# Reshaping a nanobody against RusA

The nanobody in this study covers one face of a helix on the endodeoxyribonuclease RusA, along with neighbouring loops. That surface mixes exposed isoleucine and leucine side chains with small polar groups, and positively charged residues line its edges.

Target sequence: MCRFIITGETPAKKNSRIVLKGGRNIPSGRYRKWHTAARIEINSQLLLLKKEKETMPIEREIRIKMTFYHGDNRRRDSDNGASSILDLLTDCKVIKDDKWQIVRLLEIRNFYEKSNPRCLVEIDAYDE

Starting nanobody: QVQLQESGGGLVQAGGSLRLSCAASGFIDNIENTGWYRQAPGKEREFVAAIVRDGDTVYADSVKGRFTISRDNAKNTVYLQMNSLKPEDTAVYYCAALQDLGDYYDDYWGQGTQVTVSS

This is the structural model for those sequences.
């Protein structure tokens, strides 16, 4: 269906919030910079493949495969970056919502690659 | 409907500078980001730089330190200051914008402006 590459180490969502004066809660600088860059990367890939963008946001049943290439060997939960990627896809209006009724299968793979941390995202129809 | 018009392209010697402008008109509410893309002959269109609604900027690695994107909200215009130009920067430069329509983004492109950098 479609595939995206998101450069850099995907940050964990839960460790990425800062509270400002007046109680307003915003993403941390690290998460915000990642999210801005990642959103531009996805939008650029969509803009350059305009026809696929015309069928988005996706509302039908899909499966999503996330392949994380980590730039270091630090301890992380196996699903550490997954919610960040799902939020990104939703914020970019690639998918309508990340609820289970749409995302029927979520596959996460983790590898080490020091020189080129990234996430490969593959979205396909759910045929099971 | 958003109309985008690029200007400021031209011929310049290597090491020179140009400033591109992207003027937006029409129904310009809720523009999420505006950016510059370029396409050299025989190559795919590629990302150059973007500025998002909150003012953050992102640059392709090949232009960091040489190009600066900025925005004048009073004129609904986004600028790309291009310094230290190289022959490899020769391309048609396109402005593109994403408009947030709630359920989806709509995208708009300008017609492009030619930048030619001679050695």
């Amino acid at each position: 269906m479609c595939r995206f590459i998101i450069t850099g180490e995907t940050p964990a969502k839960k460790n990425s919030r800062i509270v400002l004066k007046g109680g307003r809660n915003i993403p941390s600088g690290r998460y915000r910079k990642w999210h801005t860059a990642a959103r531009i990367e996805i939008n650029s890939q969509l803009l350059l493949l305009k026809k696929e963008k015309e069928t988005m946001p996706i509302e039908r049943e899909i499966r999503i495969k996330m392949t994380f290439y980590h730039g270091d060997n630090r301890r992380r939960d196996s699903d550490n970056g997954a919610s960040s990627i799902l939020d990104l896809l939703t914020d970019c209006k690639v998918i309508k919502d990340d609820k289970w009724q749409i995302v029927r299968l979520l596959e996460i793979r983790n590898f080490y690659e020091k020189s080129n941390p990234r996430c490969l995202v593959e979205i396909d129809a759910y045929d099971e | 409907q958003v109309q985008l018009q690029e200007s400021g392209g031209g011929l310049v010697q290597a090491g020179g500078s140009l400033r591109l402008s992207c003027a937006a008109s029409g129904f310009i509410d809720n523009i999420e980001n505006t950016g510059w893309y370029r396409q050299a002959p025989g190559k795919e269109r590629e990302f150059v730089a973007a500025i998002v609604r909150d003012g953050d900027t992102v640059y392709a690695d090949s232009v960091k330190g040489r190009f600066t994107i900025s925005r004048d909200n009073a004129k609904n215009t986004v600028y790309l200051q291009m310094n230290s130009l190289k022959p490899e920067d020769t391309a048609v430069y396109y402005c593109a914008a994403l408009q947030d329509l709630g359920d989806y983004y709509d995208d708009y492109w300008g017609q492009g402006t030619q930048v030619t950098v001679s050695s």

All structures and outcomes here come from computation, and no affinity has been measured. Each round mutates the baseline, meaning the best design so far. Numbering runs sequentially along each chain, without an antibody scheme. RusA residues are marked "target", and all others belong to the nanobody.

## Round 1: N33L

What does leucine do in place of Asn33 in CDR1?

Prediction: The variant ranks far higher and becomes the baseline. Asn33 lies against target Ile40, whereas Leu33 meets target Asn43 and Ser44. Framework Tyr37 now hydrogen-bonds to the backbone of target Ser44 and reaches target Leu48, and Ala96 meets target Leu47, while Phe47 and Ala50 leave target Ile40. A less polar side chain may help the nanobody settle along the helix.

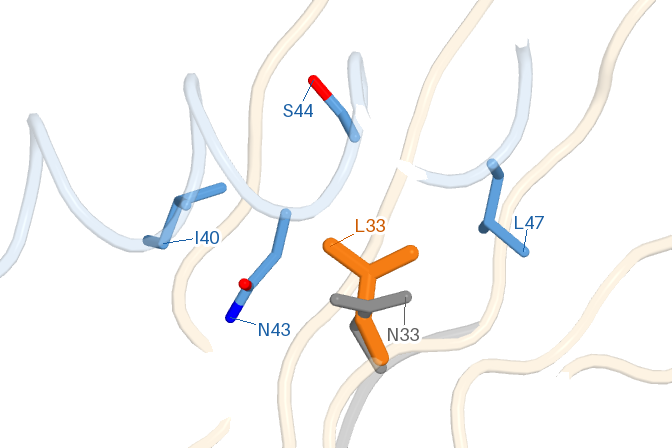
N33L near target Ile40, Asn43, Ser44 and Leu47, with the old binder laid onto the new pose, the old side chain gray, the new one orange and target residues blue. Here and below, any dashes link polar atoms that lie close in one sampled model; the text follows the consensus of the predictions, so the two can differ.

## Round 2: L98R, D106L and D107P

How does CDR3 fare with an added arginine and two aspartates replaced?

Prediction: This is a far poorer predicted binder, so the baseline stays. Arg98 keeps leucine's contacts and hydrogen-bonds to target Asn43, but brings a charge beside target Leu46 and Leu47. Pro107 loses the salt bridge to target Lys53, and Leu106 has no lasting contact. The blame cannot be assigned to one mutation.

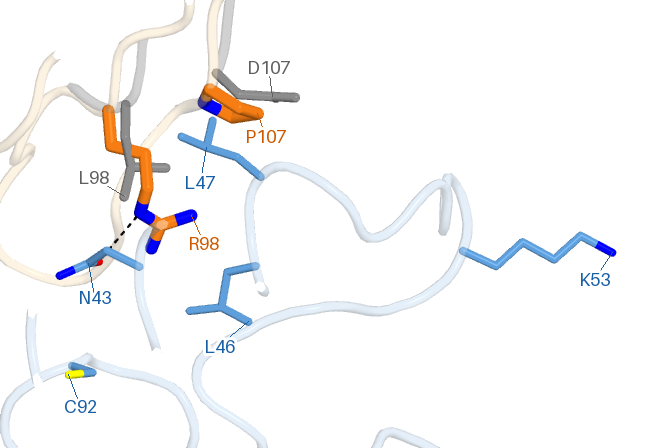
L98R and D107P with target Asn43, Leu46, Leu47 and Lys53.

## Round 3: V58N

What happens when CDR2's Val58 becomes a polar asparagine?

Prediction: V58N is predicted to boost binding and is carried forward. Asn58 keeps valine's contact with target Ile40 and adds a hydrogen bond to target Ser44, a plausible source of the gain.

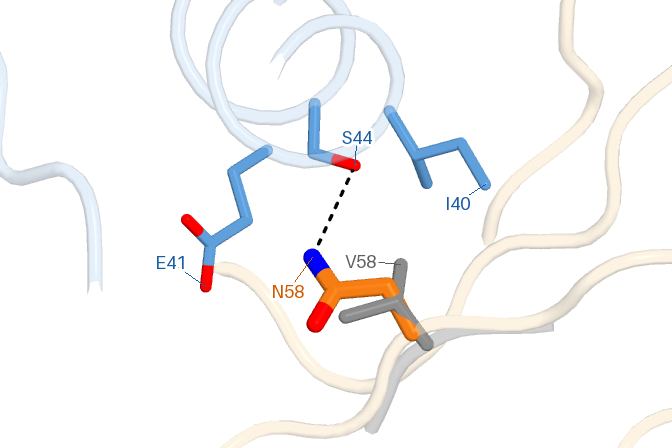
V58N beside target Ile40, Glu41 and Ser44.

## Round 4: D107W

How does tryptophan compare with aspartate at CDR3 position 107?

Prediction: It ranks lower and is dropped. Trp107 lies against target Asn43 and Leu47 but gives up the salt bridge to target Lys53. Leu33 also loses its contacts with target Asn43 and Ser44, suggesting that the bulky ring disturbs the fit nearby.

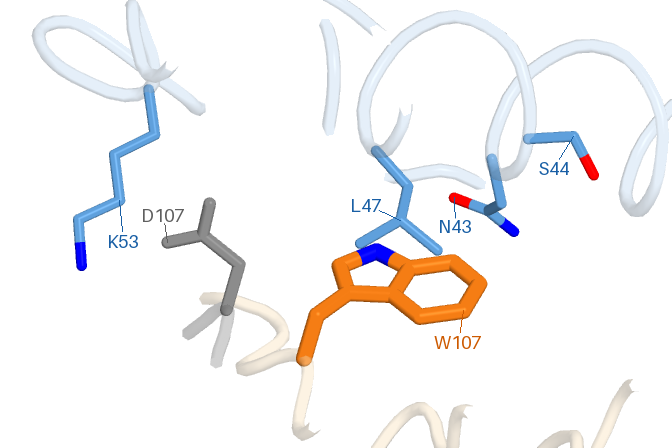
D107W with target Asn43, Ser44, Leu47 and Lys53.

## Round 5: L33F

What does an aromatic ring do at position 33?

Prediction: The ranking hardly moves, and Leu33 stays. Phe33 adds target Ile40 and Leu47 to leucine's contacts, but Asn58 loses its hydrogen bond to target Ser44. The gains and losses may cancel.

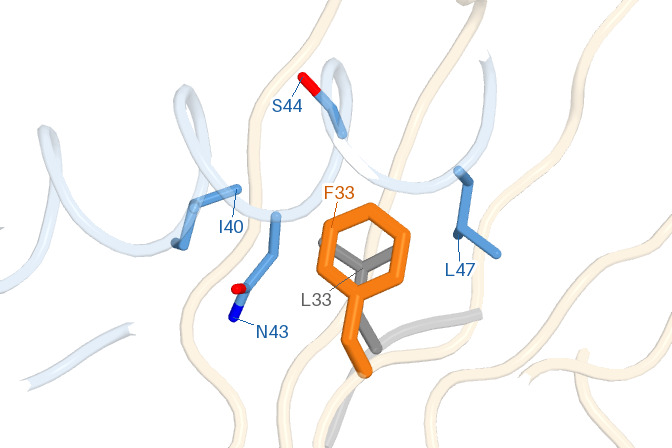
L33F among target Ile40, Asn43, Ser44 and Leu47.

## Round 6: Y105D

What follows from exchanging CDR3's Tyr105 for aspartate?

Prediction: The mutation is predicted to diminish binding sharply and is discarded. Tyr105 hydrogen-bonds to target Arg39 and rests against target Asn43, Leu46, Cys92 and Lys93. Asp105 makes only a salt bridge to target Lys93, and the nanobody shifts position. A negative charge may be costly in this partly nonpolar spot.

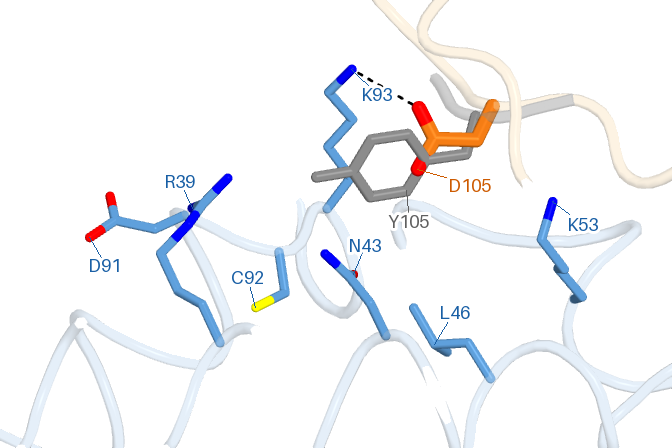
Y105D with target Arg39, Asn43, Leu46, Cys92 and Lys93.

## Round 7: V52S, N58L and Y105L

How do a serine and two leucines act together across CDR2 and CDR3?

Prediction: They make a better predicted binder, and all three enter the baseline. Ser52 touches target Ile40 as valine does. Leu58 also stays on target Ile40, trading its hydrogen bond for contact with target Glu41. Leu105 sheds most of tyrosine's contacts but keeps target Lys93 and forms a hydrogen bond between its backbone and that of target Met56. Asp100 also nestles against target Lys93. No mutation can be credited individually.

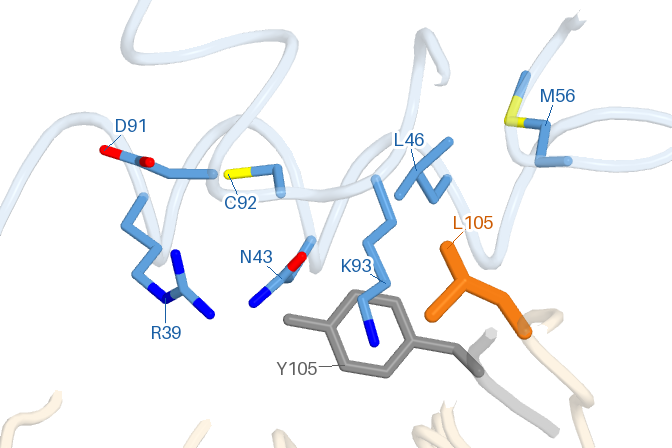
Y105L with target Arg39, Asn43, Leu46, Met56, Cys92 and Lys93.

## Round 8: L105W

Does a larger side chain at position 105 matter?

Prediction: The variant ranks about level, so Leu105 remains. Trp105 hydrogen-bonds to the backbone of target Cys92, and Tyr104 reaches target Pro57. Losing the backbone bond to target Met56 may offset these additions.

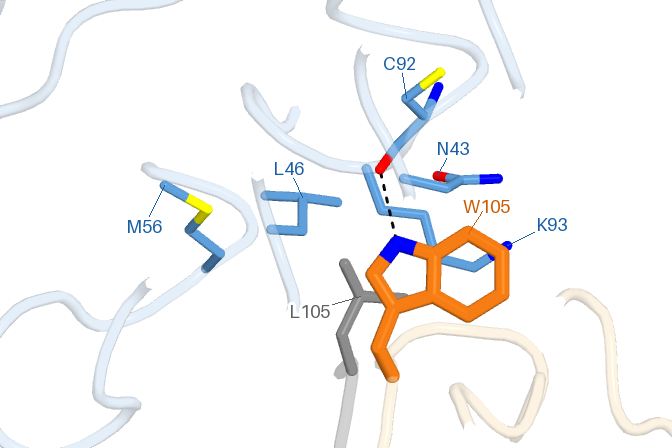
L105W near target Met56, Cys92 and Lys93.

## Round 9: L58I, L105N and D106R

What comes of combining a leucine isomer, an amide and a charge reversal?

Prediction: Predicted binding is essentially unchanged, and the baseline holds. Ile58 reproduces leucine's contacts with target Ile40 and Glu41. Asn105 hydrogen-bonds to target Lys93 in place of target Met56, while position 106 stays clear of the target with either charge.

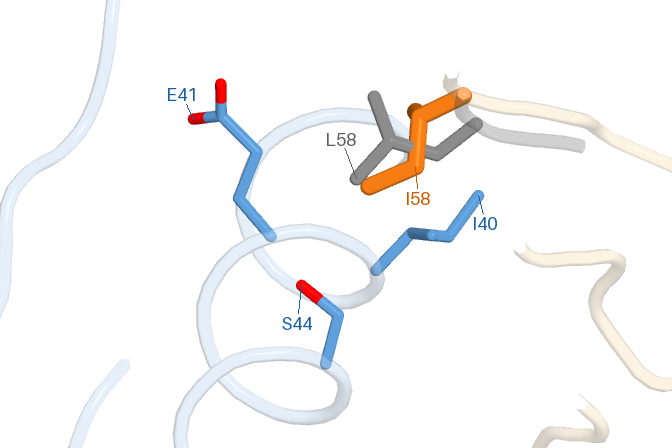
L58I beside target Ile40, Glu41 and Ser44.

## Round 10: I28T

What is the effect of threonine at CDR1 position 28?

Prediction: The two designs rank alike, and Ile28 stays. Neither side chain engages RusA consistently, which probably explains the tie.

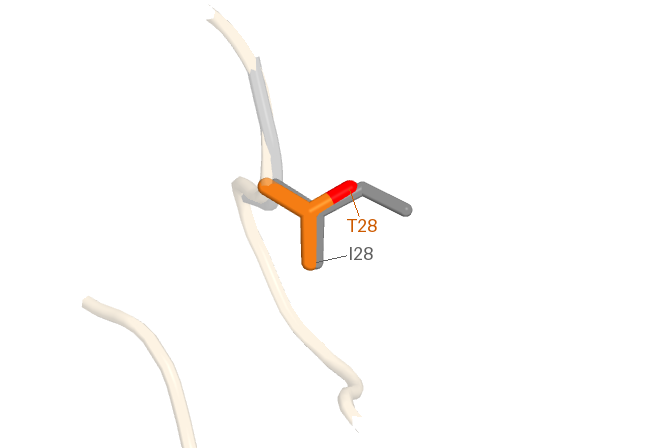
I28T, with no target residue close enough to draw.

## Round 11: S52R, G102E and D106G

How does the interface respond to rearranged charges in CDR2 and CDR3?

Prediction: The trio ranks far lower and is set aside. Arg52 loses serine's contact with target Ile40, Glu102 loses glycine's backbone hydrogen bond to target Lys93, and position 106 remains uninvolved. The nanobody moves, and Leu33 leaves target Ser44. Arginine may be too large for its site, though it is not tested alone.

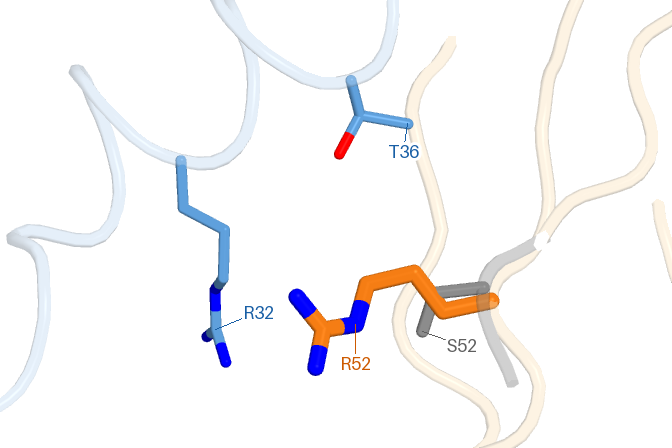
S52R near target Arg32 and Thr36, with the old binder laid onto the new pose.

## Round 12: G102Y

What if CDR3's Gly102 becomes tyrosine?

Prediction: There is little change in rank, and glycine is retained. Tyr102 only grazes target Lys93, so glycine's backbone hydrogen bond to that residue appears dispensable.

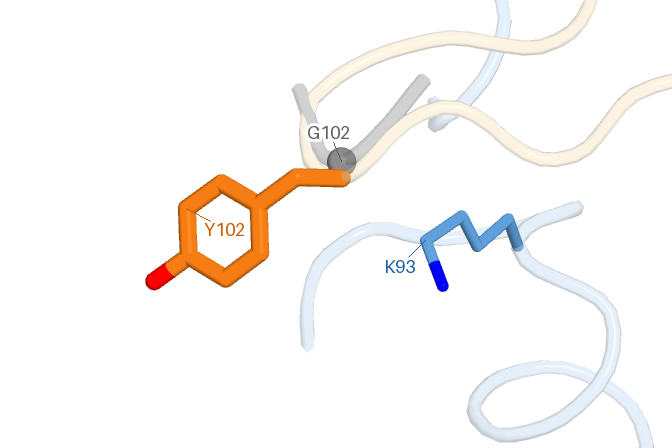
G102Y next to target Lys93.

## Round 13: L105I

Does the branching of side chain 105 make a difference?

Prediction: Isoleucine gives a comparable predicted binder, leaving the baseline in place. It keeps contact with target Lys93 without the backbone bond to target Met56, suggesting that this bond is also optional.

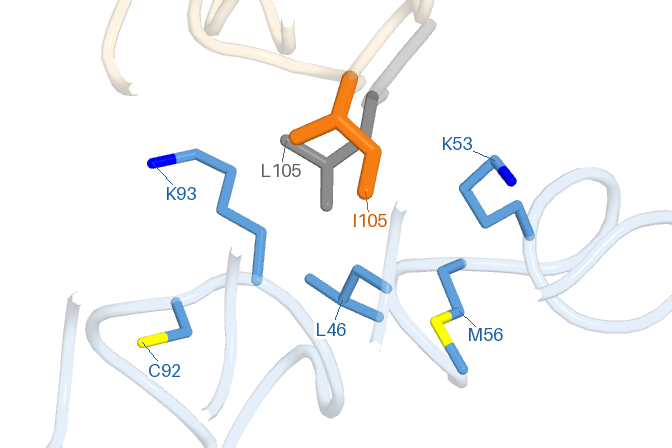
L105I with target Leu46, Met56, Cys92 and Lys93.

## Round 14: L98F, D103F and D107W

What do three new aromatic rings do in CDR3?

Prediction: Together they are predicted to diminish binding greatly, and none is kept. Phe98 loses target Leu46, Phe103 merely brushes the target's loops, and Trp107 engages target Leu47 and Lys53. The pose changes, with Leu33 leaving target Ser44 and Tyr37 losing its bond to that residue's backbone. Round 4 shows the same two losses, which makes Trp107 a suspect.

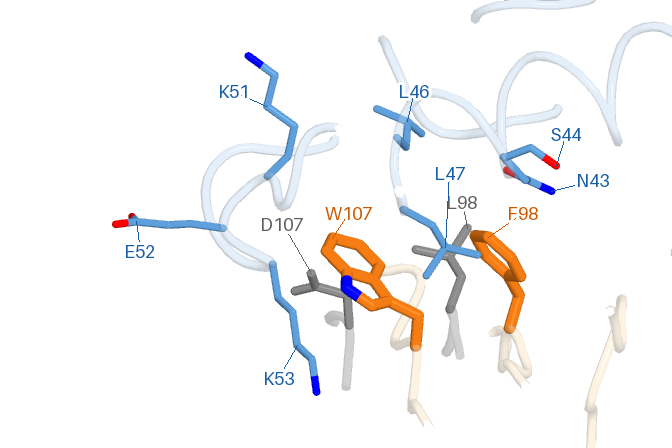
L98F and D107W with target Asn43, Leu46, Leu47 and Lys53.

## Round 15: D107P

How does proline at position 107 fare alone?

Prediction: It ranks roughly even with the baseline, which keeps Asp107. In this baseline the aspartate has no salt bridge, and both side chains only skim target Leu47. This hints that round 2's drop involves its other mutations, although the surrounding design differs.

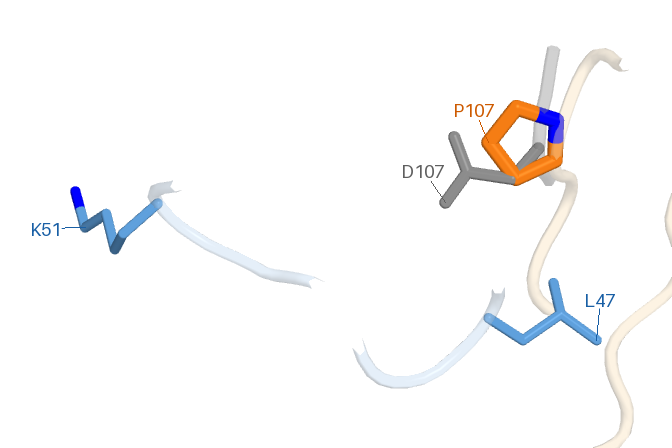
D107P near target Leu47 and Lys51.

## Round 16: D100Q

What happens when CDR3's Asp100 becomes a neutral glutamine?

Prediction: Modelled binding holds steady, and the mutation is not adopted. Gln100 loses the salt bridge to target Lys93 but still touches it and hydrogen-bonds to target Arg39. Asp103 forms salt bridges with target Lys93 and Lys96, possibly compensating.

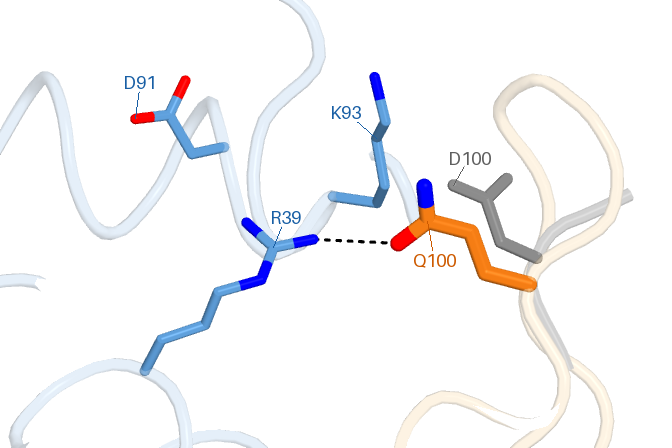
D100Q with target Arg39, Asp91 and Lys93.

## Round 17: L33T

How does a smaller threonine compare with Leu33?

Prediction: The result is a near tie, and leucine stays. Thr33 gives up target Ser44 but hydrogen-bonds to target Asn43, while Ala50 replaces Ser52 against target Ile40. The contacts do not fully explain why threonine serves here when asparagine fares so much worse.

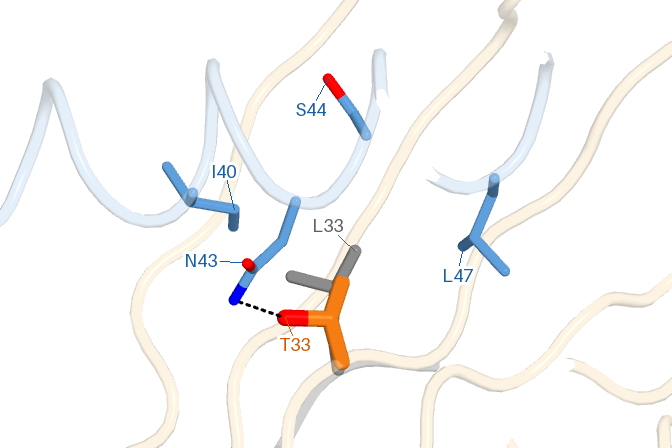
L33T among target Ile40, Asn43, Ser44 and Leu47.

## The best design: N33L, V52S, V58L and Y105L

The round 7 design is the overall best. It ranks far higher than the start, and its interface is predicted with confidence.

Final sequence: QVQLQESGGGLVQAGGSLRLSCAASGFIDNIELTGWYRQAPGKEREFVAAISRDGDTLYADSVKGRFTISRDNAKNTVYLQMNSLKPEDTAVYYCAALQDLGDYLDDYWGQGTQVTVSS

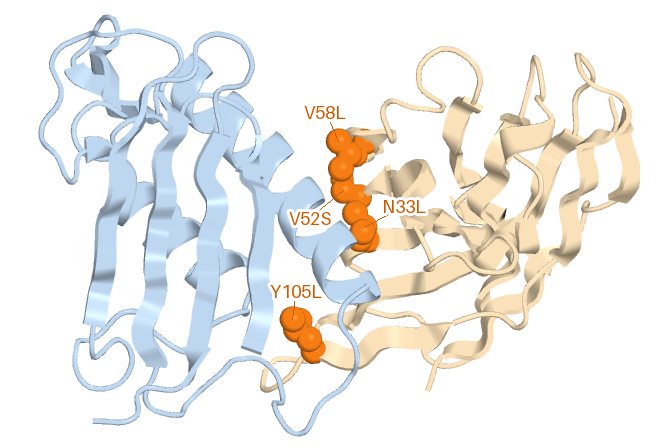
The final complex, with RusA pale blue, the nanobody pale orange and side chains that differ from the start as orange spheres.

## What RusA wants from a binder

The predictions favor close, mostly nonpolar packing along the helix. Ser52 and Leu58 cover target Ile40, while Leu33, Tyr37 and Phe47 gather around target Ser44. Tyr37, Ala96, Leu98 and Trp109 surround target Leu47, and Arg45 rests on target Leu48. At the edges, Glu32 and Asp100 pair with target Arg39 and Lys93, respectively.

The clearest single gain comes from replacing Asn33 with leucine, and phenylalanine or threonine does about as well. Position 58 suits leucine or isoleucine, although asparagine also outranks valine there. Position 105 accepts varied uncharged side chains against target Lys93, and positions 28, 100 and 102 tolerate the single mutations tried.

The predictions disfavor aspartate at 105 and tryptophan at 107. Arginine at 52 and arginine or phenylalanine at 98 also deserve caution, though they appear only in combinations. Extra contacts from a large side chain seem to be worth little if they unsettle the fit around target Asn43 and Ser44.